# Antibody side chains against a minor tail protein

The target is a minor tail protein, or possibly one domain of it: MADLHKRSVQEAVNLSVGGGWSVATVATHGGTSNTDTIHFSLDENTSQIGVYSAVELFFNFATSATDVTVGNDMILPAETLVFIAVPRGLGSTIVFNHLGKGSAGAVRIVEI

The starting antibody Fv, with its heavy chain (HC) and light chain (LC) each numbered sequentially: VH: QVQLQQSAAELARPGASVKMSCKASGYTFINYKMHWIKQRPGQGLEWIGYILAEFDFTEYNQKFRDKTTLTADKSSSTAYMQLSSLTSEDSAVYYCARHDQEFSRYDYWGQGTLVTVSA VL: QAVVTQESALTTSPGETVTLTCRSSTGAIDDDYSVNWVQEKPDHLFTGLIGGGFSRVPGVPARFSGSLIGDKAALTITGAQTEDEAIYFCALGYNNIRVFGGGTKLTVL

Modelled complex:
């Protein structure tokens, strides 16, 4: 049972309901979509993030800041709390890179 | 008061390199992308690329990837651009411009650095 | 790579409304693009005006507004002033990159 990295969005949300968390770091992803990636460094001990975005959000996880590419990266729905497992196997330094679609909107991120 | 102060004009020979600076003040330098833009006489503007000093992250217009190197010094709040293997096509005014990634918006621009490449 | 096209020159009068346009060679500009408008005044004096979501840079007069008109981006100056005489560049942002237009010289007579 080693290969669990392909789960539905609903299953990922259901897995994330663990322990306490602080009020999320709010990053406002302004402007129109597809233009400016925001780079959010994760703590080395973070195993999941909760993400709520006012706009649809393209994203990736990488070992450094990288730009998110429309059409080549994953997308999160707008106005929906989603919990995502952090791919710790990439290394100790992991950055959540994200790029909003459409109008300006806040992105709320909590590390768990 | 946000200010971007660029270094003095450069006169160079073909094949040489030049390195110019853009000193930022009046804001938290690492919180904004610094873009670089080229303007040749009678031409529009060309986007060169940007640096995000927080991560030493750079992105380049593919046209300039082998021509330019963008760096930054966080302690002096200064961005740098180096142009290599200069040709007459590199004669231009080069601007630094602050870009607010949250609003996808240029706001403040430096005064420009003139580079003249003459044989 | 996309070519961004602007009118080379436009003339208006004080108090009139003038609209500058910006077109992409690759297709219609829709709200998935970041459209920036930048003003150049004499001696290479650049200032930002409008950015993504048609947001105005703080301090820019309310007479400047950005919009989409048909398949183009537009900068509208409602009630042009003599000090608005300048060159105006648009920049299209998409997928973390930028392409600038050639600029429109606006004359206010």
């Amino acid at each position: 049972m080693a290969d669990l990295h392909k789960r539905s969005v609903q299953e990922a949300v259901n897995l994330s309901v663990g322990g306490g968390w602080s009020v999320a770091t709010v990053a406002t992803h302004g402007g129109t979509s597809n233009t400016d990636t925001i780079h959010f460094s994760l703590d080395e001990n973070t195993s999941q993030i909760g993400v709520y975005s006012a706009v649809e959000l393209f994203f990736n996880f990488a070992t450094s800041a990288t730009d998110v590419t429309v059409g080549n990266d994953m997308i999160l729905p707008a106005e929906t709390l989603v919990f995502i497992a952090v791919p710790r196997g990439l290394g100790s330094t992991i950055v959540f890179n994200h790029l909003g679609k459409g109008s300006a909107g806040a992105v709320r991120i909590v590390e768990i | 008061q946000v200010q971007l102060q660029q270094s003095a004009a450069e006169l160079a020979r073909p094949g040489a390199s030049v390195k110019m600076s853009c000193k930022a003040s009046g804001y938290t330098f690492i919180n904004y992308k610094m873009h670089w833009i080229k303007q040749r006489p009678g031409q529009g503007l060309e986007w060169i690329g940007y640096i995000l000093a927080e991560f030493d992250f750079t992105e380049y217009n593919q046209k300039f990837r082998d021509k330019t190197t963008l760096t930054a010094d966080k302690s002096s709040s200064t961005a740098y651009m180096q142009l290599s293997s200069l040709t007459s096509e590199d004669s231009a005014v080069y601007y630094c411009a602050r870009h607010d990634q949250e609003f996808s918006r240029y706001d403040y621009w430096g005064q420009g650095t003139l580079v003249t490449v003459s044989a | 790579q996309a070519v961004v096209t602007q009118e080379s020159a436009l003339t208006t009068s004080p108090g009139e409304t003038v609209t500058l346009t910006c077109r992409s060679s690759t297709g219609a500009i829709d709200d998935d693009y970041s459209v920036n408008w930048v003003q150049e005044k004499p001696d290479h004096l650049f200032t930002g005006l409008i950015g993504g979501g048609f947001s105005r840079v703080p301090g820019v007069p309310a007479r400047f507004s950005g919009s989409l008109i048909g398949d183009k981006a537009a900068l509208t100056i409602t009630g042009a002033q003599t000090e608005d005489e300048a060159i105006y560049f648009c920049a299209l942002g998409y997928n973390n990159i930028r392409v600038f237009g050639g600029g429109t010289k606006l004359t206010v007579l």

All structures and binding outcomes here are computed predictions, and none has been tested by experiment.

## The CDR1 and CDR2 loops

What does LC D32E do to the starting design?

Prediction: Affinity is expected to stay about the same. LC Asp32, in CDR1, hydrogen-bonds to target Ser33. Glutamate keeps the charge on a longer side chain, but the mutant cannot be placed reliably, so the fate of that bond is unknown. The starting sequence remains the working design.

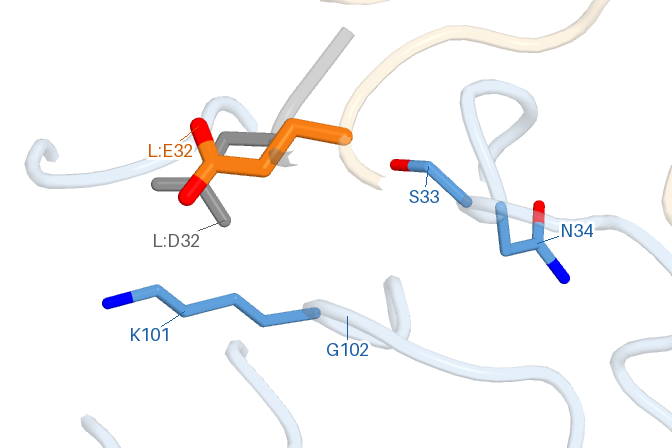
LC D32E beside target Ser33, Asn34 and Lys101, with the old side chain gray, the new one orange and the target's residues blue. These views use one predicted model apiece and draw its polar contacts as dashes; only those that persist from model to model count as bonds in the text.

How does HC K33L fare?

Prediction: This swap is expected to reduce affinity and is not kept. HC Lys33, in CDR1, donates a hydrogen bond to the backbone of target Thr37. Leucine's side chain has no donor, which is a plausible cause, although the mutant's position is uncertain.

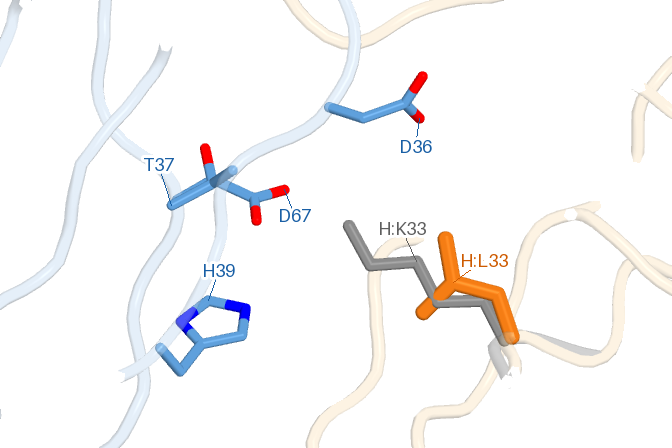
HC K33L, overlaid on the earlier design's pose, near target Asp36, Thr37 and Asp67.

What happens with LC D32E/N95Y?

Prediction: The pair is expected to reduce affinity, so it is dropped. LC Asn95, in CDR3, bonds backbone to backbone with target Asn34 and rests against target Thr69. No trustworthy pose emerges. Since D32E alone is about neutral, suspicion falls on the bulkier tyrosine in this setting, or on the combination.

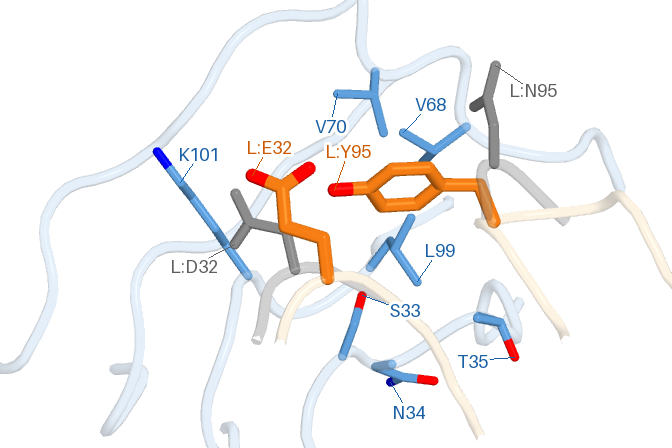
LC D32E/N95Y near target Ser33, Asn34, Val70 and Lys101.

And if LC D32E is paired with HC F57Y?

Prediction: Again the swaps are expected to reduce affinity and are set aside. HC Phe57, in CDR2, lies against target Ala65, Thr66 and Asp67. Tyrosine keeps the ring and adds a hydroxyl, but with the binding geometry unresolved, the contacts do not explain the loss.

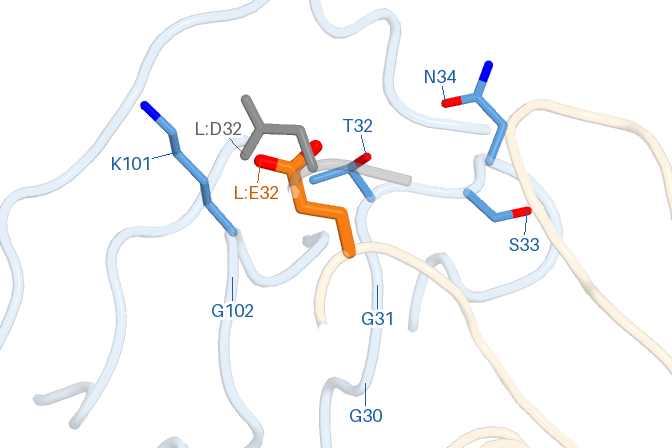
The LC D32E swap of this mutant, near target Thr32, Ser33 and Lys101.

## LC CDR3 and target Asn34

What is the effect of LC Y94H/N95Y?

Prediction: The mutant is expected to reduce affinity, leaving the working design unchanged. LC Tyr94 leans on target Asn34, and neighboring LC Asn95 bonds to that residue's backbone. Shrinking one ring while adding another may disturb the loop's fit, but the pose is too uncertain to blame either swap.

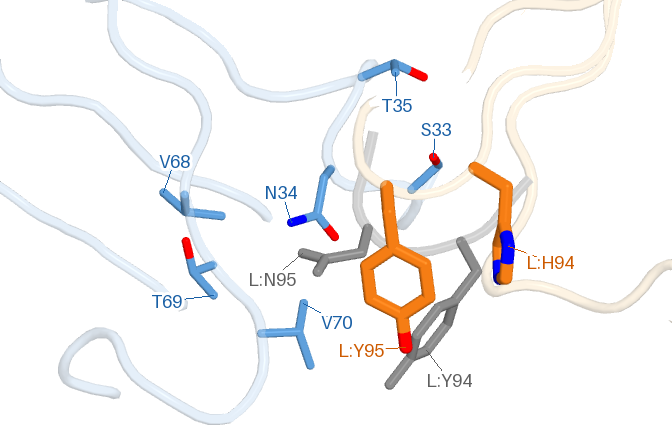
LC Y94H/N95Y near target Ser33, Asn34, Thr69 and Val70.

How does LC N95Y/N96D compare?

Prediction: This pair is expected to enhance affinity greatly, and it becomes the working design. Beforehand, LC Asn96 hydrogen-bonds with target Asn34, Thr35, Thr37 and Val68 and sits against target Asp67. LC Asp96 gives these up and only grazes Asn34, and the antibody shifts on the target.

LC Tyr95 keeps the backbone bond to target Asn34, adds another to target Thr32, and lies against Thr32 and Val70. Target Thr35 gains a backbone hydrogen bond from HC Lys33 and packing from HC Tyr50 and framework residue HC Trp47. Releasing the asparagine's contacts may permit a pose that suits the tyrosine, though N96D is not tested alone.

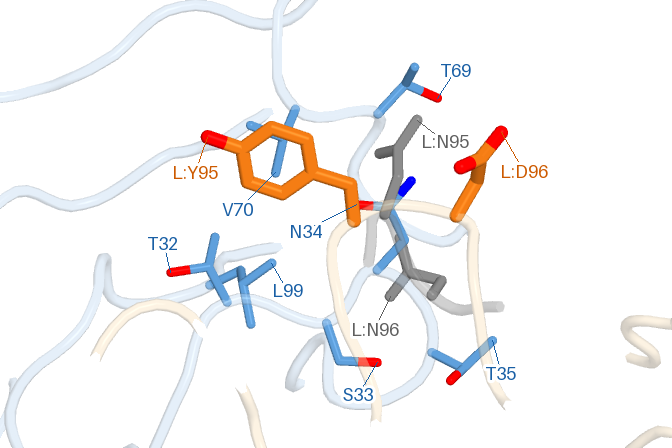
LC N95Y/N96D near target Thr32, Asn34, Thr35 and Val70.

What follows from LC D96L?

Prediction: Leucine is expected to reduce affinity sharply, so LC Asp96 stays. The aspartate's faint contact with target Asn34 does not explain so large a loss, and the mutant has no dependable pose. Aspartate may support the loop's shape or suit the polar surroundings better.

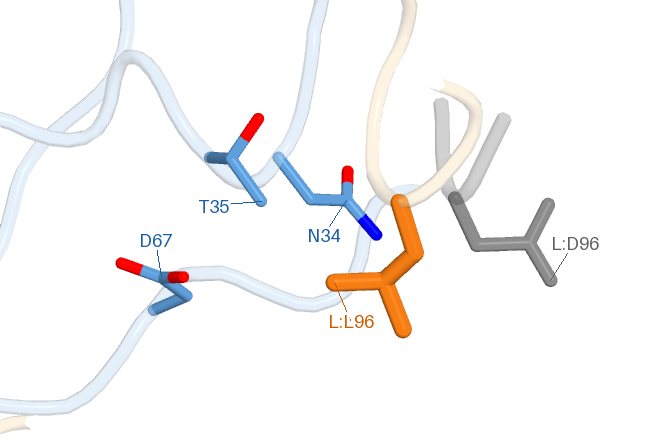
LC D96L, overlaid on the earlier design's pose, near target Asn34, Thr35 and Asp67.

## The light chain along target Gly30 to Asp36

What does LC Y33S/S34L do?

Prediction: These CDR1 swaps are expected to reduce affinity substantially and are discarded. LC Tyr33 skims target Gly30, Gly31 and Thr32, while LC Ser34 now hydrogen-bonds to target Asp36. Leucine would put hydrocarbon near a carboxylate in place of a hydroxyl. That may be costly, but the placement is unreliable and the lost ring could matter too.

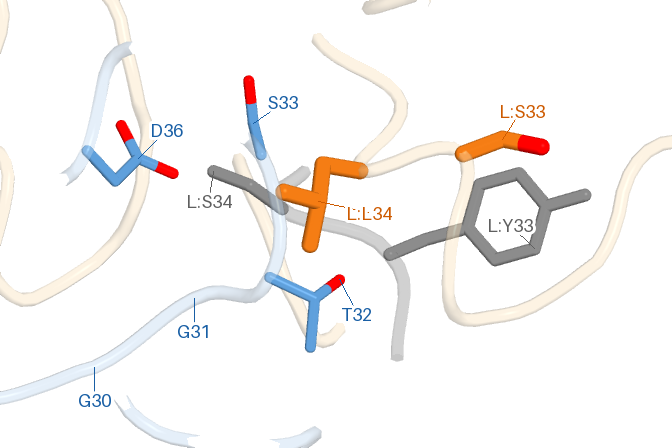
LC Y33S/S34L near target Gly30, Gly31, Thr32 and Asp36.

What about LC D31A/S34L?

Prediction: This mutant is also expected to reduce affinity by a wide margin and is not kept. LC Asp31 hydrogen-bonds to target Ser103, so both swaps remove polar side chains from bonding positions. No clear pose results. The shared S34L points to the bond with target Asp36, without isolating it.

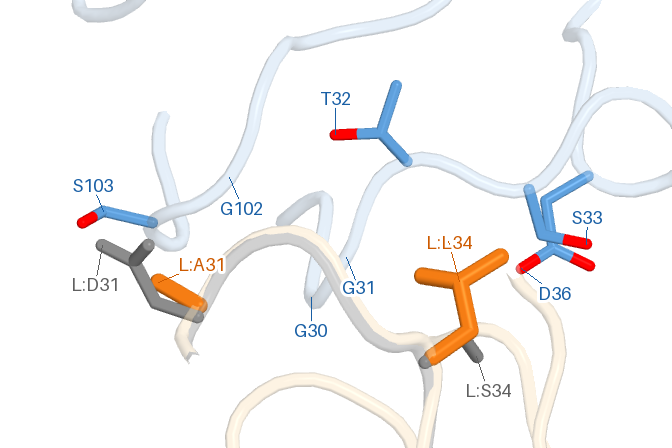
LC D31A/S34L, overlaid on the earlier design's pose, near target Ser33, Asp36 and Ser103.

How does LC Y94H fare by itself?

Prediction: The swap is expected to reduce affinity, and tyrosine is retained. Either ring only brushes target Thr32 and Ser33. Elsewhere, HC Tyr50 stops packing against target Asp67, so the cost may be indirect.

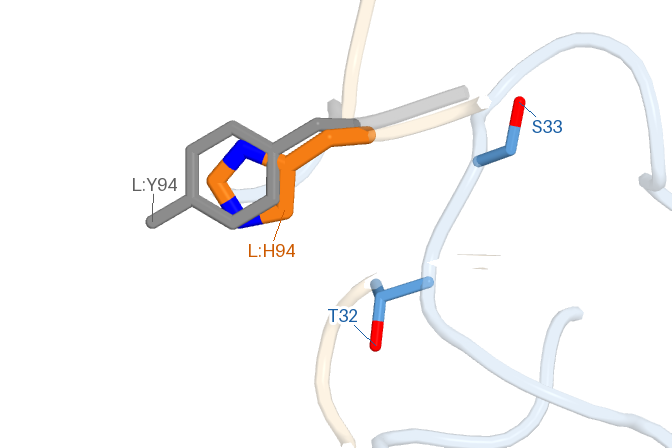
LC Y94H beside target Thr32 and Ser33.

## The heavy chain around target Thr35, His39 and Asp67

What is the outcome of HC K33A?

Prediction: Alanine is expected to reduce affinity severely and is rejected. HC Lys33 now reaches the backbone of both target Thr35 and Thr37. Although the mutant's pose is unsettled, the losses with both alanine and leucine suggest that this position needs lysine's long, charged hydrogen-bond donor.

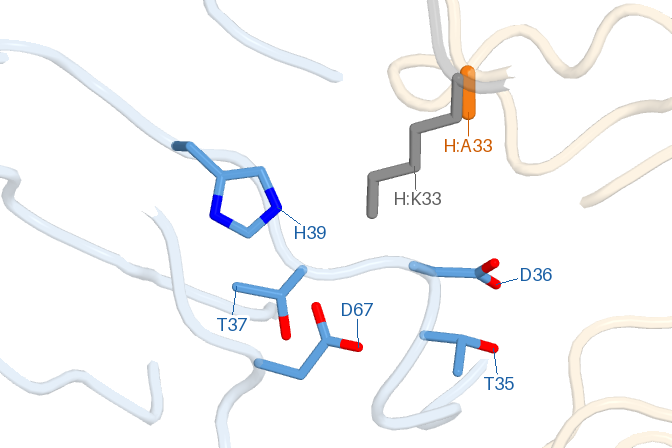
HC K33A, overlaid on the earlier design's pose, near target Thr35, Asp36 and Thr37.

What comes of HC F57Y/H99F?

Prediction: Together the swaps are expected to enhance affinity, and both enter the working design. HC Tyr57 keeps phenylalanine's packing on target Ala65 and Thr66, extends it to target Asp67 and hydrogen-bonds to that residue's backbone. In CDR3, HC Phe99 makes only slight contact with target Asp36, as histidine does.

HC Tyr50 and HC Gln101 gain hydrogen bonds to target His39, and HC Glu59 settles against target Asp67. HC Phe55 loses its packing on target His39, and LC Arg98 its bond to target Ser33. The new hydroxyl plausibly helps in this pose, but credit cannot be divided, and F57Y earlier accompanies a loss alongside LC D32E.

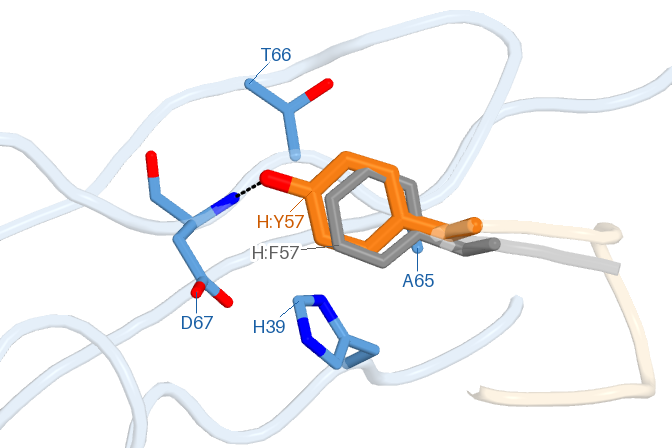
The HC F57Y swap of this mutant, near target His39, Ala65, Thr66 and Asp67.

What does HC E59K do?

Prediction: The charge reversal is expected to reduce affinity drastically, so glutamate remains. HC Glu59, in CDR2, sits against target Asp67 despite their like charges. Lysine looks like a natural partner, yet it yields no reliable pose, and the contacts do not explain why. Glutamate may help balance the antibody's own positive charges.

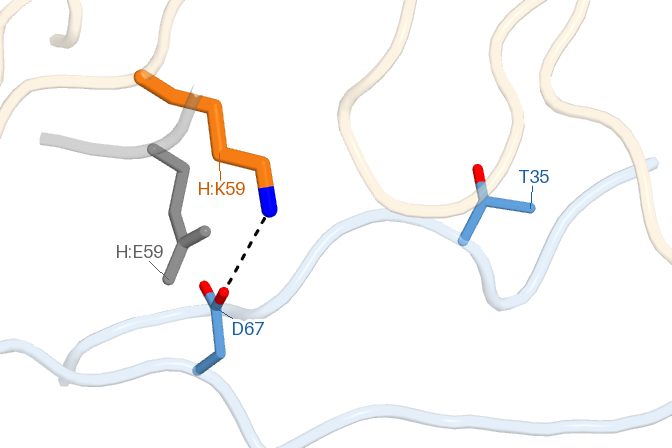
HC E59K near target Thr35 and Asp67.

How does HC Y50N/Q101H perform?

Prediction: The pair is expected to reduce affinity heavily and is not carried forward. HC Tyr50, in CDR2, packs against target Thr35 and Asp67 and hydrogen-bonds to target His39 and Asp67. The shorter asparagine scarcely reaches Thr35. In CDR3, HC His101 keeps glutamine's contact with target Ile38 and adds packing on target Asp36, but trades the bond to target His39's backbone for a backbone bond with target Gly30.

HC Lys33 gains a salt bridge to target Asp67, and both it and HC His35 gain bonds to target Thr35. However, the lysine releases target Thr37, HC Trp47 leaves target Thr35, and HC Phe55 leaves target Ser64. The new polar contacts apparently cannot replace the lost packing and His39 bonds.

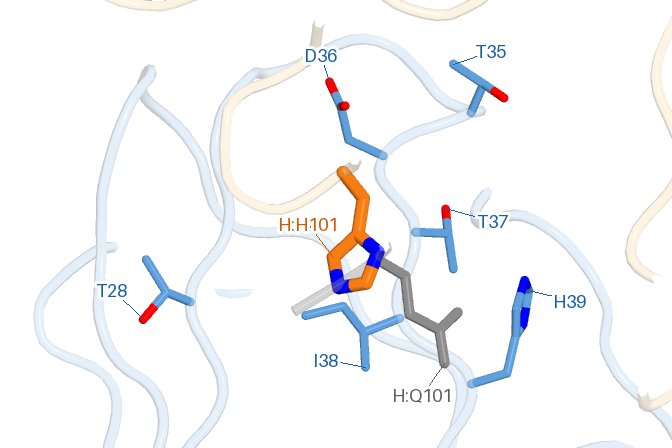
The HC Q101H swap of this mutant, near target Asp36, Ile38 and His39.

## The loops facing target Thr28 to Asp36

What happens with HC F103R and LC R98S together?

Prediction: These CDR3 swaps are expected to reduce affinity steeply and are dropped. HC Phe103 only grazes target Thr28, whereas LC Arg98 hydrogen-bonds to target Thr35 and forms a salt bridge with target Asp36. Serine lacks that reach and charge, making it the likelier cause, though the pose is uncertain and neither swap is isolated.

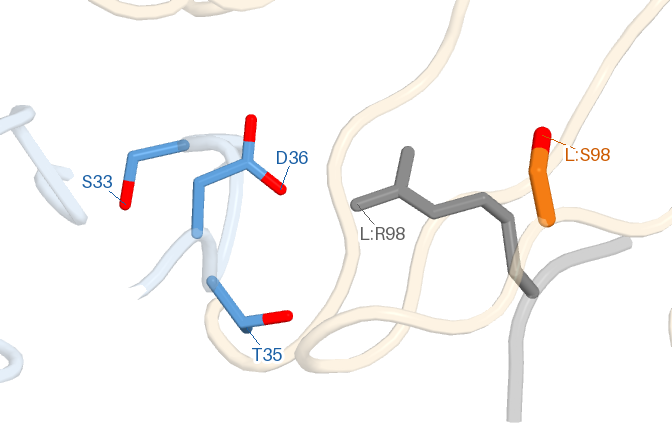
The LC R98S swap of this mutant, near target Ser33, Thr35 and Asp36.

What is the effect of LC D32N/G93R?

Prediction: The mutant is expected to reduce affinity greatly, so the working design stands. LC Asp32 now bonds to target Thr32 through backbone and side chain and forms a salt bridge with target Lys101, which neutral asparagine cannot do. LC Gly93 just reaches target Ser33, and arginine may crowd this spot. Without a credible pose, either explanation remains possible.

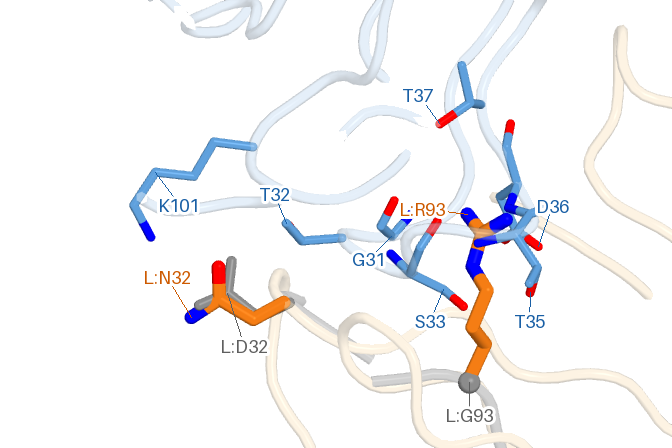
LC D32N/G93R, overlaid on the earlier design's pose, near target Thr32, Ser33 and Lys101.

What does LC Y94H do with HC F57Y/H99F in place?

Prediction: Here the swap is expected to enhance affinity, and it is kept. Histidine, like tyrosine, makes only glancing contact with target Thr32 and Ser33, so local contacts do not explain the gain. HC Tyr50 keeps its packing on target Asp67 this time, which suggests that the heavy-chain swaps change how histidine is tolerated.

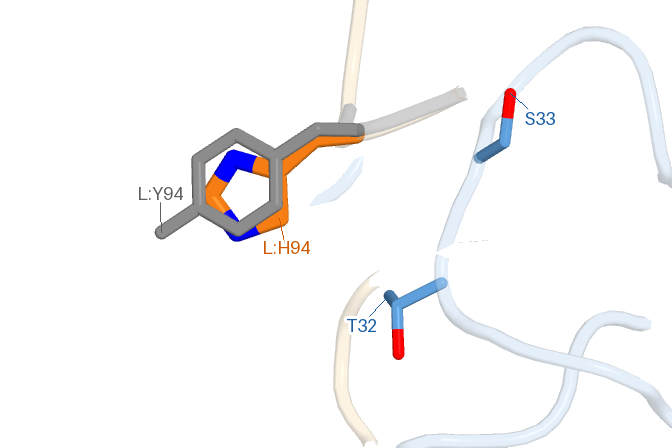
LC Y94H beside target Thr32 and Ser33.

## What the target wants from a binder

The best design carries HC F57Y/H99F and LC Y94H/N95Y/N96D. Its interface is modelled with confidence, and it is expected to enhance affinity greatly over the start.

Its sequence is: VH: QVQLQQSAAELARPGASVKMSCKASGYTFINYKMHWIKQRPGQGLEWIGYILAEFDYTEYNQKFRDKTTLTADKSSSTAYMQLSSLTSEDSAVYYCARFDQEFSRYDYWGQGTLVTVSA VL: QAVVTQESALTTSPGETVTLTCRSSTGAIDDDYSVNWVQEKPDHLFTGLIGGGFSRVPGVPARFSGSLIGDKAALTITGAQTEDEAIYFCALGHYDIRVFGGGTKLTVL

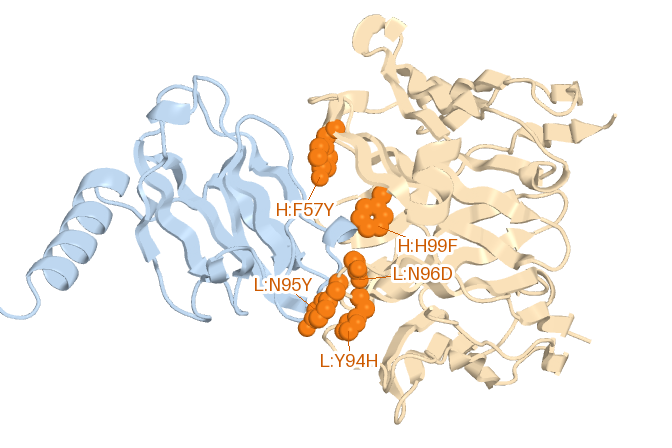
The whole final complex, with the target pale blue, the binder pale orange and the side chains that differ from the start as orange spheres.

Along target Thr35 to Thr37, the predictions favor hydrogen-bond donors and positive charge: HC Lys33 for the backbone, and LC Arg98, LC Ser34 and HC Ser104 for target Asp36. Around target His39 and Ser64 to Asp67, they favor aromatic rings at HC 50, 55 and 57, with tyrosines at 50 and 57 adding hydrogen bonds and HC Gln101 holding the His39 backbone.

On the light chain, they favor LC Asp32 opposite target Lys101, and LC Tyr95, paired with LC Asp96, against target Thr32 and Val70. LC His94 is favored only alongside HC Tyr57 and HC Phe99.

The predictions argue against the nonpolar replacements tried at HC 33 and LC 96, and against lysine at HC 59. Mutants that include leucine at LC 34, shorten HC Tyr50, or remove the charge of LC Asp32 or LC Arg98 also fare poorly, though each carries a second swap that may share the blame.